# Reading a minibinder's interface with a molybdenum carrier

Our target is a molybdenum carrier from Sulfitobacter litoralis, or possibly one domain of it: MSSAPIEIIAHKSSGYGPRTYANAHEGDLTIAVAANYKTGGERLTHKAAGDKFLALPLAMDAIEAARLLYRTLRDRDLKNPVINVAGNGMQTMSRNGFTQEFVNIRLLEILSPVHKHWPIAKVISGGQTGADMAGGIAAHALGIPVKLHFPAGFKQRYADGVDQTFSKEDILQQVKDGVAALKQEAQKRRDQDQEDAPAP

We start from this 85-residue minibinder: MRRYRSYDEFAEEFVRRFVANLEGGRFKSPEEAKRFVERFLEENEDNISPGTKRRFERNKRRIFFFIDVSPPEELKDGIRWAAKL

Predicted structure:
């Protein structure tokens, strides 16, 4: 488990909108990881971020997305950036065939080489299922400081479209579980790769 | 009999050869560096396990990221890191 700090806070408003604006304004760049950019939430994110917006579609190859992110940061001279991660929640992700685990891995694949080459100072997200949690989980796994800034009640919407509220401790456990799952997947791949190796 | 007994052994040799060529000025473009990576894997297909090949293929994507984005003086560190994933 990473020892990097993770800040988990809630906006006074229970609406998703006010914290979306707060997060976009705090970030040097908002990256929106999405299967569908025409949702109300994605349109709001783009509006909130203005020109500090970069789309990284799930349809884009992960390494191409990493290159695009790097080039954007470099071209804008955003050294040690604060990156706000946004994008679809799991209601939209699941309808497009994506699991939370897939999106966690995708965010890790994008952020990992970028952070190695162009260090990221902090990742912010709204804490929503889907891209928001994937951003937090991937960043924490990489040792990048994380701020999760939720609507009141640490509210999230799951694949069934129903909002649920949580404690701060529940949210922290979600992040810990997500990071553990990323490590477990990496180990599973390594075990499969080694099953063909001859014993000495 | 395979020459390389583990992924780490294969990756270390790759890094050694890549860095030697880089420091020797033998890559005139990112494309030449990428061709070296592909050729190294092809030349060693019979020297490595299928698992080592799969792992190197995955790491090759990040190796190519660094070839595309790193200036020459920083490329060695990126390559060492990517090869060990």

The site is mostly helical. On the target, Ile63, Ala66, Tyr70, Pro113 and Val114 form a largely nonpolar patch, bordered by Asp61, Arg67, Glu109, Lys116 and His117. A charged stretch near the C terminus adds Arg189, Asp193 and Asp196. The binder faces these with its third and fourth helices.

Every structure and binding outcome here is a prediction, with no measured affinity behind it. We compare each design with the parent, the best design up to that point.

## The rim and the charged stretch

We begin with E74F, and the predicted verdict is a severely impaired binder. Glu74, on the binder's fourth helix, only grazes the target's His117. With phenylalanine there, the complex cannot be modelled reliably. A rigid ring may fit this rim poorly, though so light a contact hardly explains the loss.

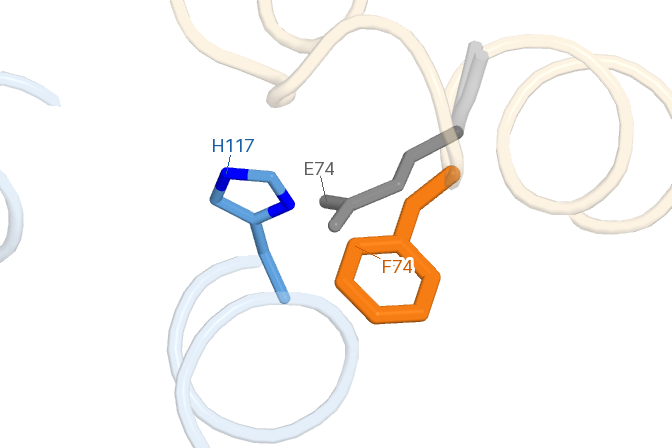
E74F, laid onto the parent's pose near the target's His117, with the old side chain gray, the new one orange and target residues blue. Only one of the repeated predictions is pictured each time, with dashes for its possible hydrogen bonds; a bond that most other predictions lack is treated as absent in the text.

Next to the parent, G51T is predicted to bind far worse. Gly51, in the binder's third helix, lies just within reach of the target's Asp193 and Asp196. Threonine leaves the placement uncertain, perhaps because its branched side chain crowds a spot where the chains pass closely.

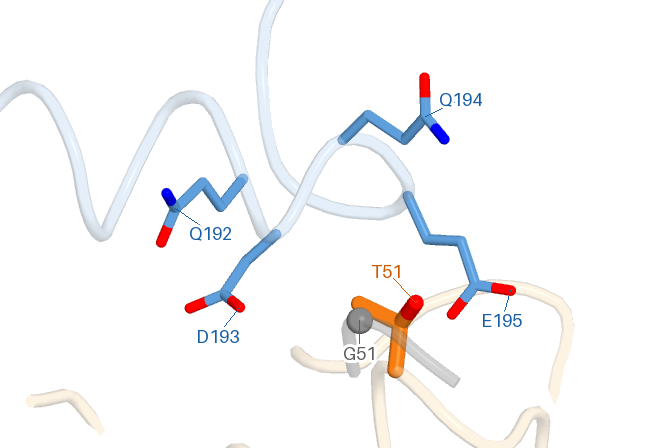
G51T beside target residues Gln192, Asp193, Gln194 and Glu195.

Now we evaluate R54Y, and the result is a much looser binder in the prediction. The binder's Arg54, one turn along, forms salt bridges with the target's Asp193 and Asp196. Tyrosine has no positive charge to offer them, which plausibly explains why no dependable complex emerges.

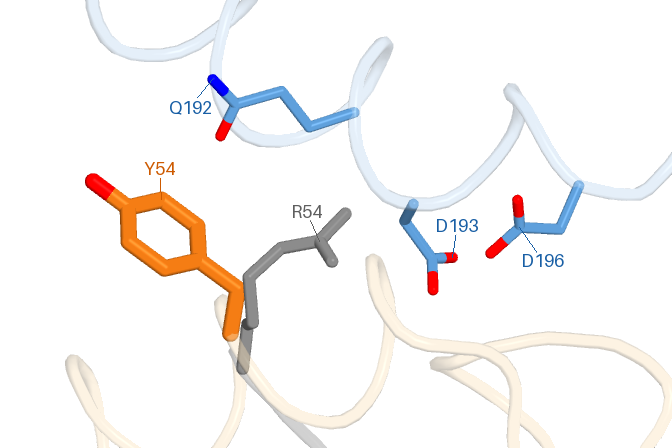
R54Y with the target's Gln192, Asp193 and Asp196.

## Around the nonpolar patch

Once R62Y is made, the predicted interaction is strengthened. Arg62, on the binder's third helix, only skims the target's Ile63, Glu109 and Pro113. Tyrosine settles against Ile63 and Pro113, where a flat ring probably covers nonpolar surface better. The binder's neighbouring Arg61 also gains a salt bridge to the target's Glu109. This design becomes the parent.

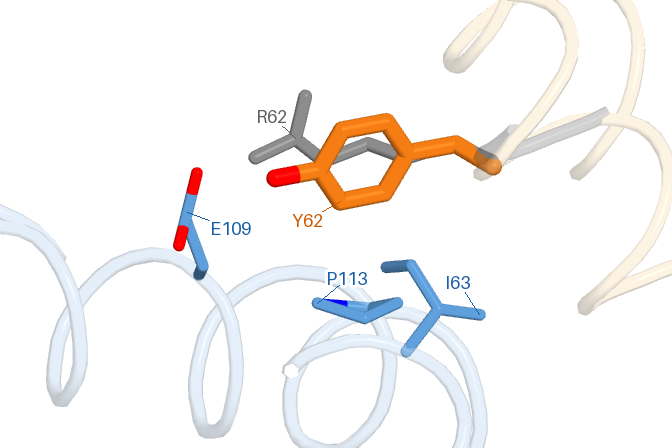
R62Y among the target's Ile63, Glu109 and Pro113.

Given G51D/W81Y, computed binding drops steeply. The binder's Gly51 sits near two target aspartates, while its Trp81, on the fourth helix, rests against the target's Ser112, Pro113 and Lys116. The variant has no trustworthy placement. Charge repulsion at 51 and a smaller ring at 81 are both plausible causes, and we cannot separate them.

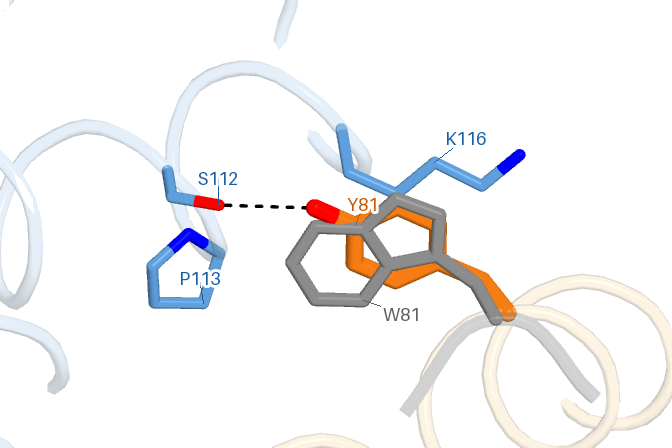
W81Y facing the target's Ser112, Pro113 and Lys116.

R61W yields a binder expected to grip far less firmly than the parent. The binder's Arg61 bridges to the target's Asp61 and Glu109 while leaning on Ile63. Tryptophan contacts the target's Ala62 and Glu109 but forms neither salt bridge, and the binder's Lys34 ends up near the target's like-charged Arg67. Bulk seems a poor substitute for charge here.

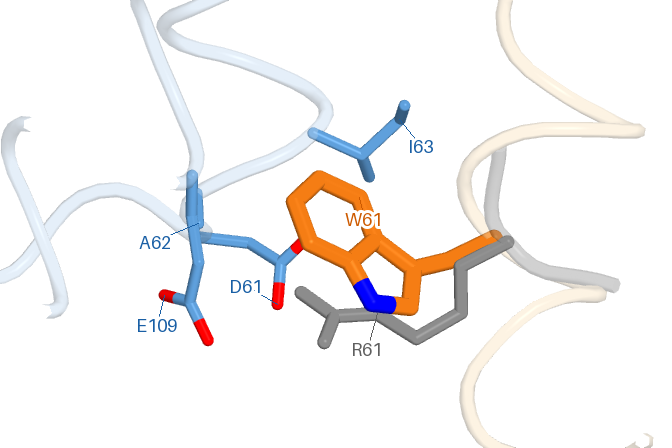
R61W with the target's Asp61, Ala62, Ile63 and Glu109.

For Y62G, the predicted verdict is a badly impaired binder. Glycine removes the ring that covers the target's Ile63 and Pro113, and the binding arrangement becomes uncertain. It probably leaves a gap, and it may also loosen the helix.

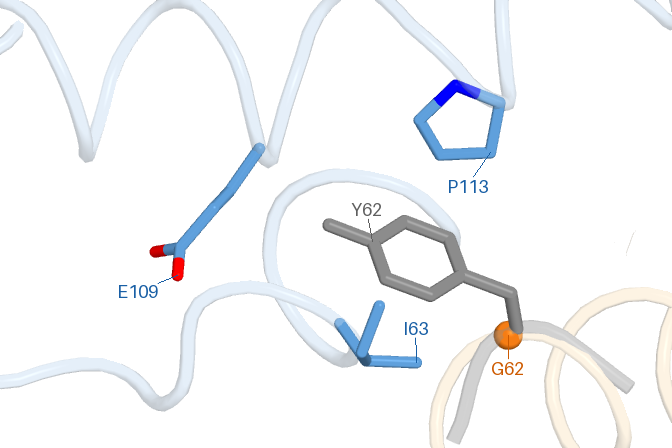
Y62G near the target's Ile63, Glu109 and Pro113.

Compared with the parent, R61F binds much worse in the model. Phenylalanine gives up both of arginine's salt bridges and only brushes the target's Ile63. The binder's Lys34 again approaches the target's Arg67, and a new contact between the binder's Glu74 and the target's His117 does not compensate. Both aromatic replacements suggest that this acidic edge prefers a positive partner.

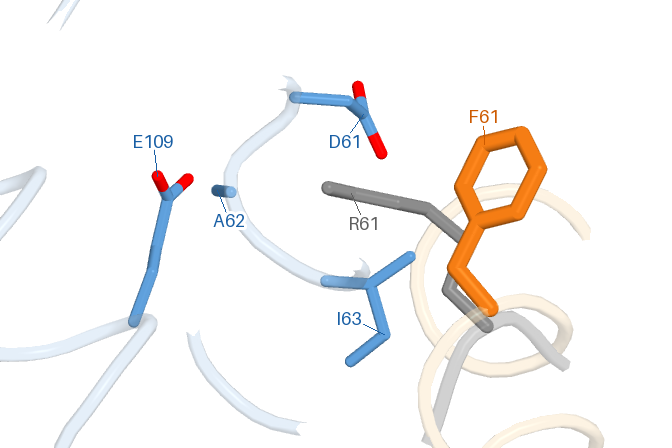
R61F with the target's Asp61, Ala62, Ile63 and Glu109.

## Along the flanks

With R58L, we get a binder predicted to be about as tight as the parent. The binder's Arg58, in the third helix, pairs with the target's Asp193 but also lies against its like-charged Arg189. Leucine keeps the Arg189 contact and sheds both charge interactions, which may roughly cancel. The binder's Arg55 also takes over from Arg54 in bridging to Asp193. We keep the parent.

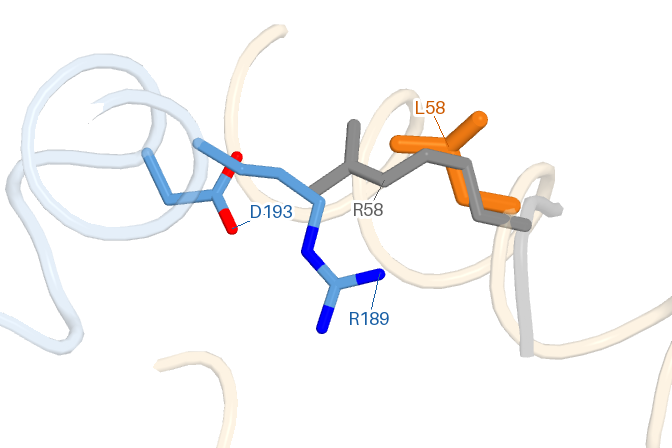
R58L beside the target's Arg189 and Asp193.

After F64Y, the modelled interaction is essentially preserved. Phe64, on the binder's third helix, has only a glancing contact with the target's Arg67, and tyrosine makes no lasting one. The added hydroxyl apparently contributes little, and the parent stays.

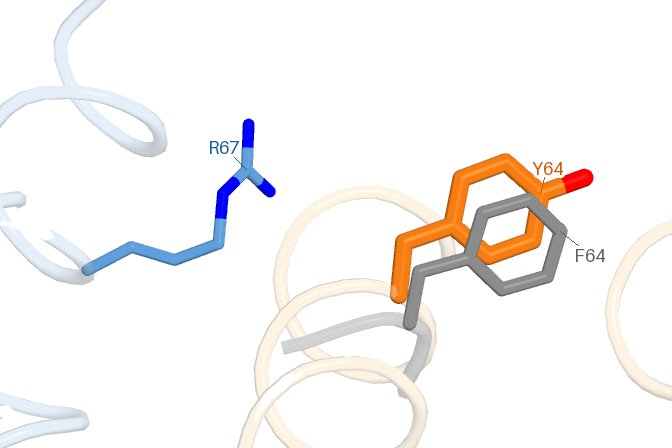
F64Y near the target's Arg67.

Predicted binding stays about level with E74L/L85F. The binder's Leu74 rests against the target's His117 and makes a backbone hydrogen bond to it, but the binder's Val69 loses its own contact with that histidine. At the binder's C terminus, Leu85 grazes the target's Arg190, and phenylalanine adds a faint touch of Ser112. Gains and losses may balance, and neither replacement is kept.

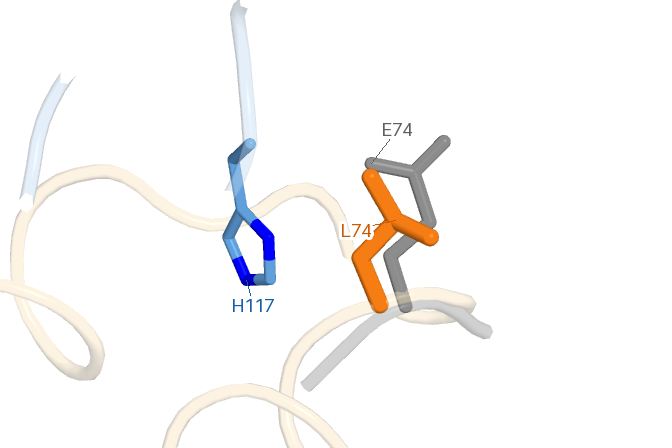
E74L next to the target's His117.

R54K gives a binder computed to hold the target less firmly. Lysine retains the charge, yet keeps neither salt bridge to the target's Asp193 and Asp196. The binder's Arg55 moves against Asp193, while its Arg61 loses the bridge to the target's Glu109. Taken with the tyrosine result, this suggests that arginine's reach and forked head matter alongside its charge.

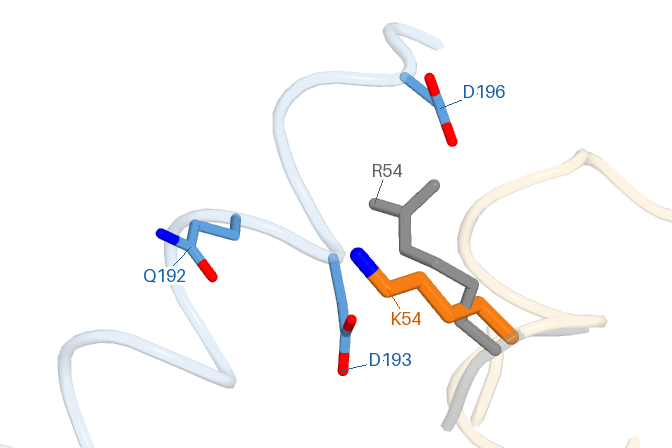
R54K with the target's Gln192, Asp193 and Asp196.

## The periphery and the central helix

For R2H/E57L, the predicted verdict is an improved binder. Neither the binder's Arg2, in the N-terminal loop, nor its Glu57, in the third helix, holds a steady target contact. Afterwards, His2 just reaches the target's Pro198, and Leu57 still engages nothing on the target. The contacts do not explain the gain, and neither replacement can take sole credit. Both join R62Y in the new parent.

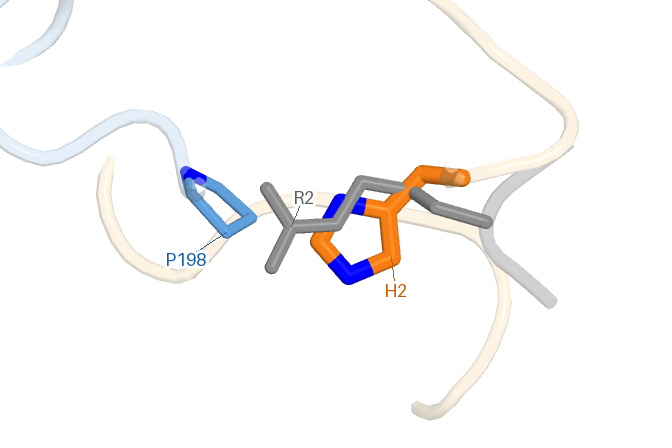
R2H near the target's Pro198.

Set against this parent, F65M is expected to bind far worse. The binder's Phe65 sits mid-patch, touching the target's Ile63, Ala66, Arg67, Tyr70, Pro113 and Val114. Methionine keeps only Ile63, Ala66 and Pro113. The binder's Arg61 and Val69 also lose their links to the target's Glu109 and His117, respectively. A broad, rigid ring seems to fill this surface as a flexible chain cannot.

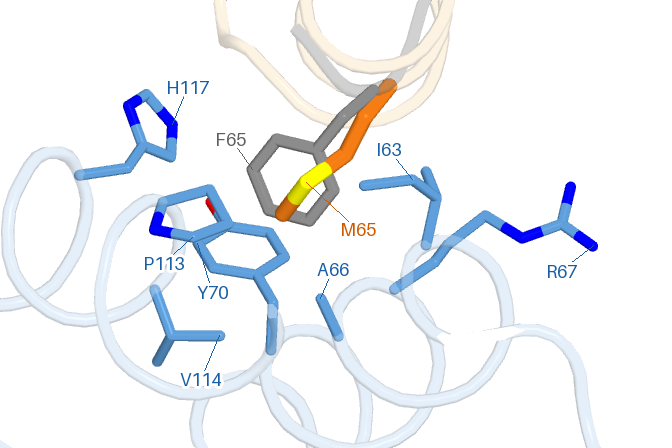
F65M amid the target's Ile63, Ala66, Arg67, Tyr70, Pro113, Val114 and His117.

We turn to F64E, a looser binder than the parent by prediction. Glutamate might have paired with the target's Arg67, which phenylalanine brushes, but no stable contact forms. Tyrosine also lacks that contact and is tolerated, so the ring may matter for the binder's own structure.

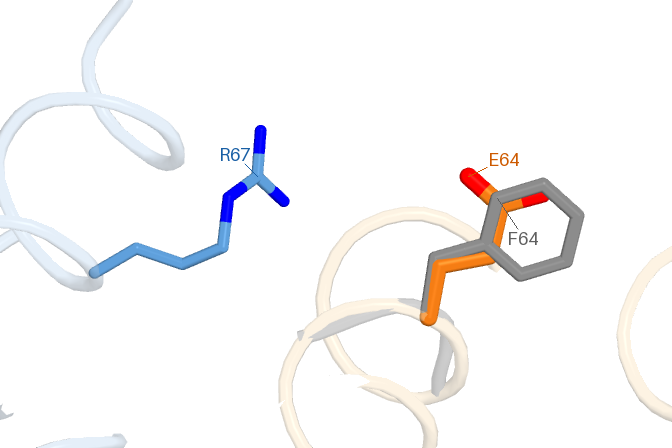
F64E near the target's Arg67.

Once R58G/W81Y is made, the computed interaction is severely undermined, with no convincing arrangement of the complex. Glycine removes the binder side chain facing the target's Arg189 and Asp193 and may destabilize the helix. Tyrosine shrinks the ring that meets the target's Ser112, Pro113 and Lys116. W81Y has now appeared in two large losses, but never alone, so its share remains unknown.

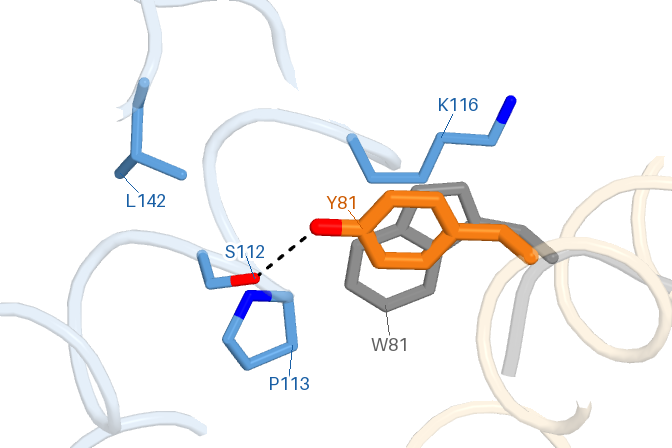
W81Y with the target's Ser112, Pro113, Lys116 and Leu142.

## The fourth helix and its adjoining loop

Given D77P/R80L, expected binding stays roughly level. Position 77 of the binder's fourth helix lightly touches the target's Lys116 as either aspartate or proline, and position 80 makes no persistent target contact as arginine or leucine. Such marginal involvement may explain the tolerance. The parent is unchanged.

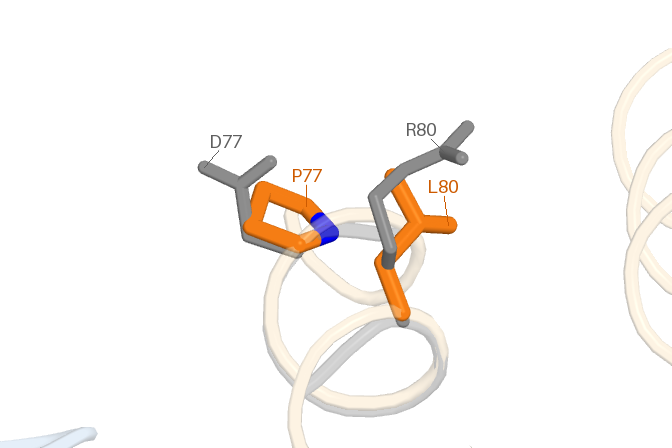
D77P/R80L, with no target residue close enough to be drawn.

P71D yields a binder predicted to grip more firmly than the parent. Pro71, in the loop before the binder's fourth helix, grazes the target's His117. Aspartate has no steady target contact, and the binder's Arg61 loses its bridge to the target's Asp61. These contacts do not account for the gain, though a change in loop shape might. We keep this replacement.

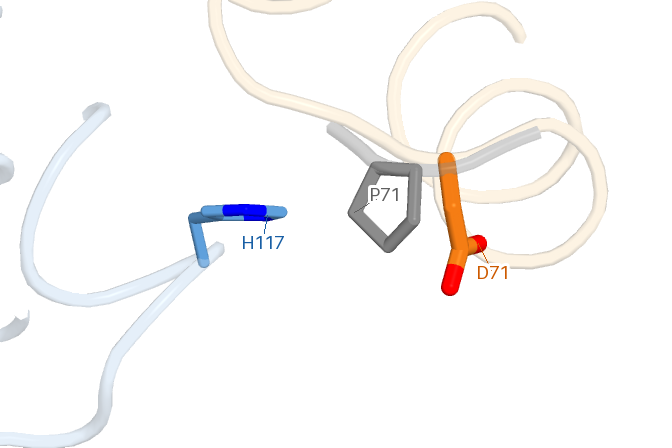
P71D near the target's His117.

## What this target wants

The best design carries R2H/E57L/R62Y/P71D. Its interface is modelled with confidence, and it is predicted to bind far better than the starting design: MHRYRSYDEFAEEFVRRFVANLEGGRFKSPEEAKRFVERFLEENEDNISPGTKRRFLRNKRYIFFFIDVSDPEELKDGIRWAAKL

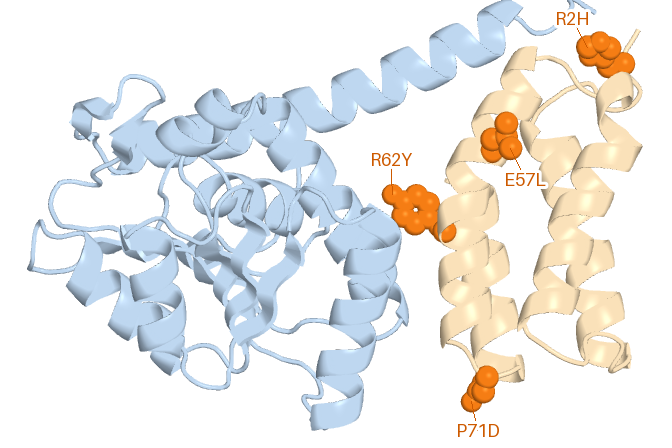
The whole final complex, with the target pale blue, the binder pale orange and side chains that differ from the start as orange spheres.

The predictions favor an aromatic centre on the binder, with Phe65 across the target's nonpolar patch and Tyr62 over its Ile63 and Pro113. The binder's Phe66, Val69 and Trp81 extend this contact toward the target's Lys116 and His117, although none was tested alone.

Around that centre, they favor arginine at binder position 54, facing the target's Asp193 and Asp196, and at 61, facing its Glu109. The final model also pairs the binder's Asp68 and Asp77 with the target's Arg67 and Lys116, respectively. Binder position 58 accepts leucine, while 51 seems best left as glycine and 64 as an aromatic. His2 with Leu57, and Asp71, are favored for reasons the contacts leave open.

The predictions argue against stripping the rings from binder positions 62 and 65, putting aromatics at 54 or 61 or phenylalanine at 74, and assuming that lysine can stand in for Arg54.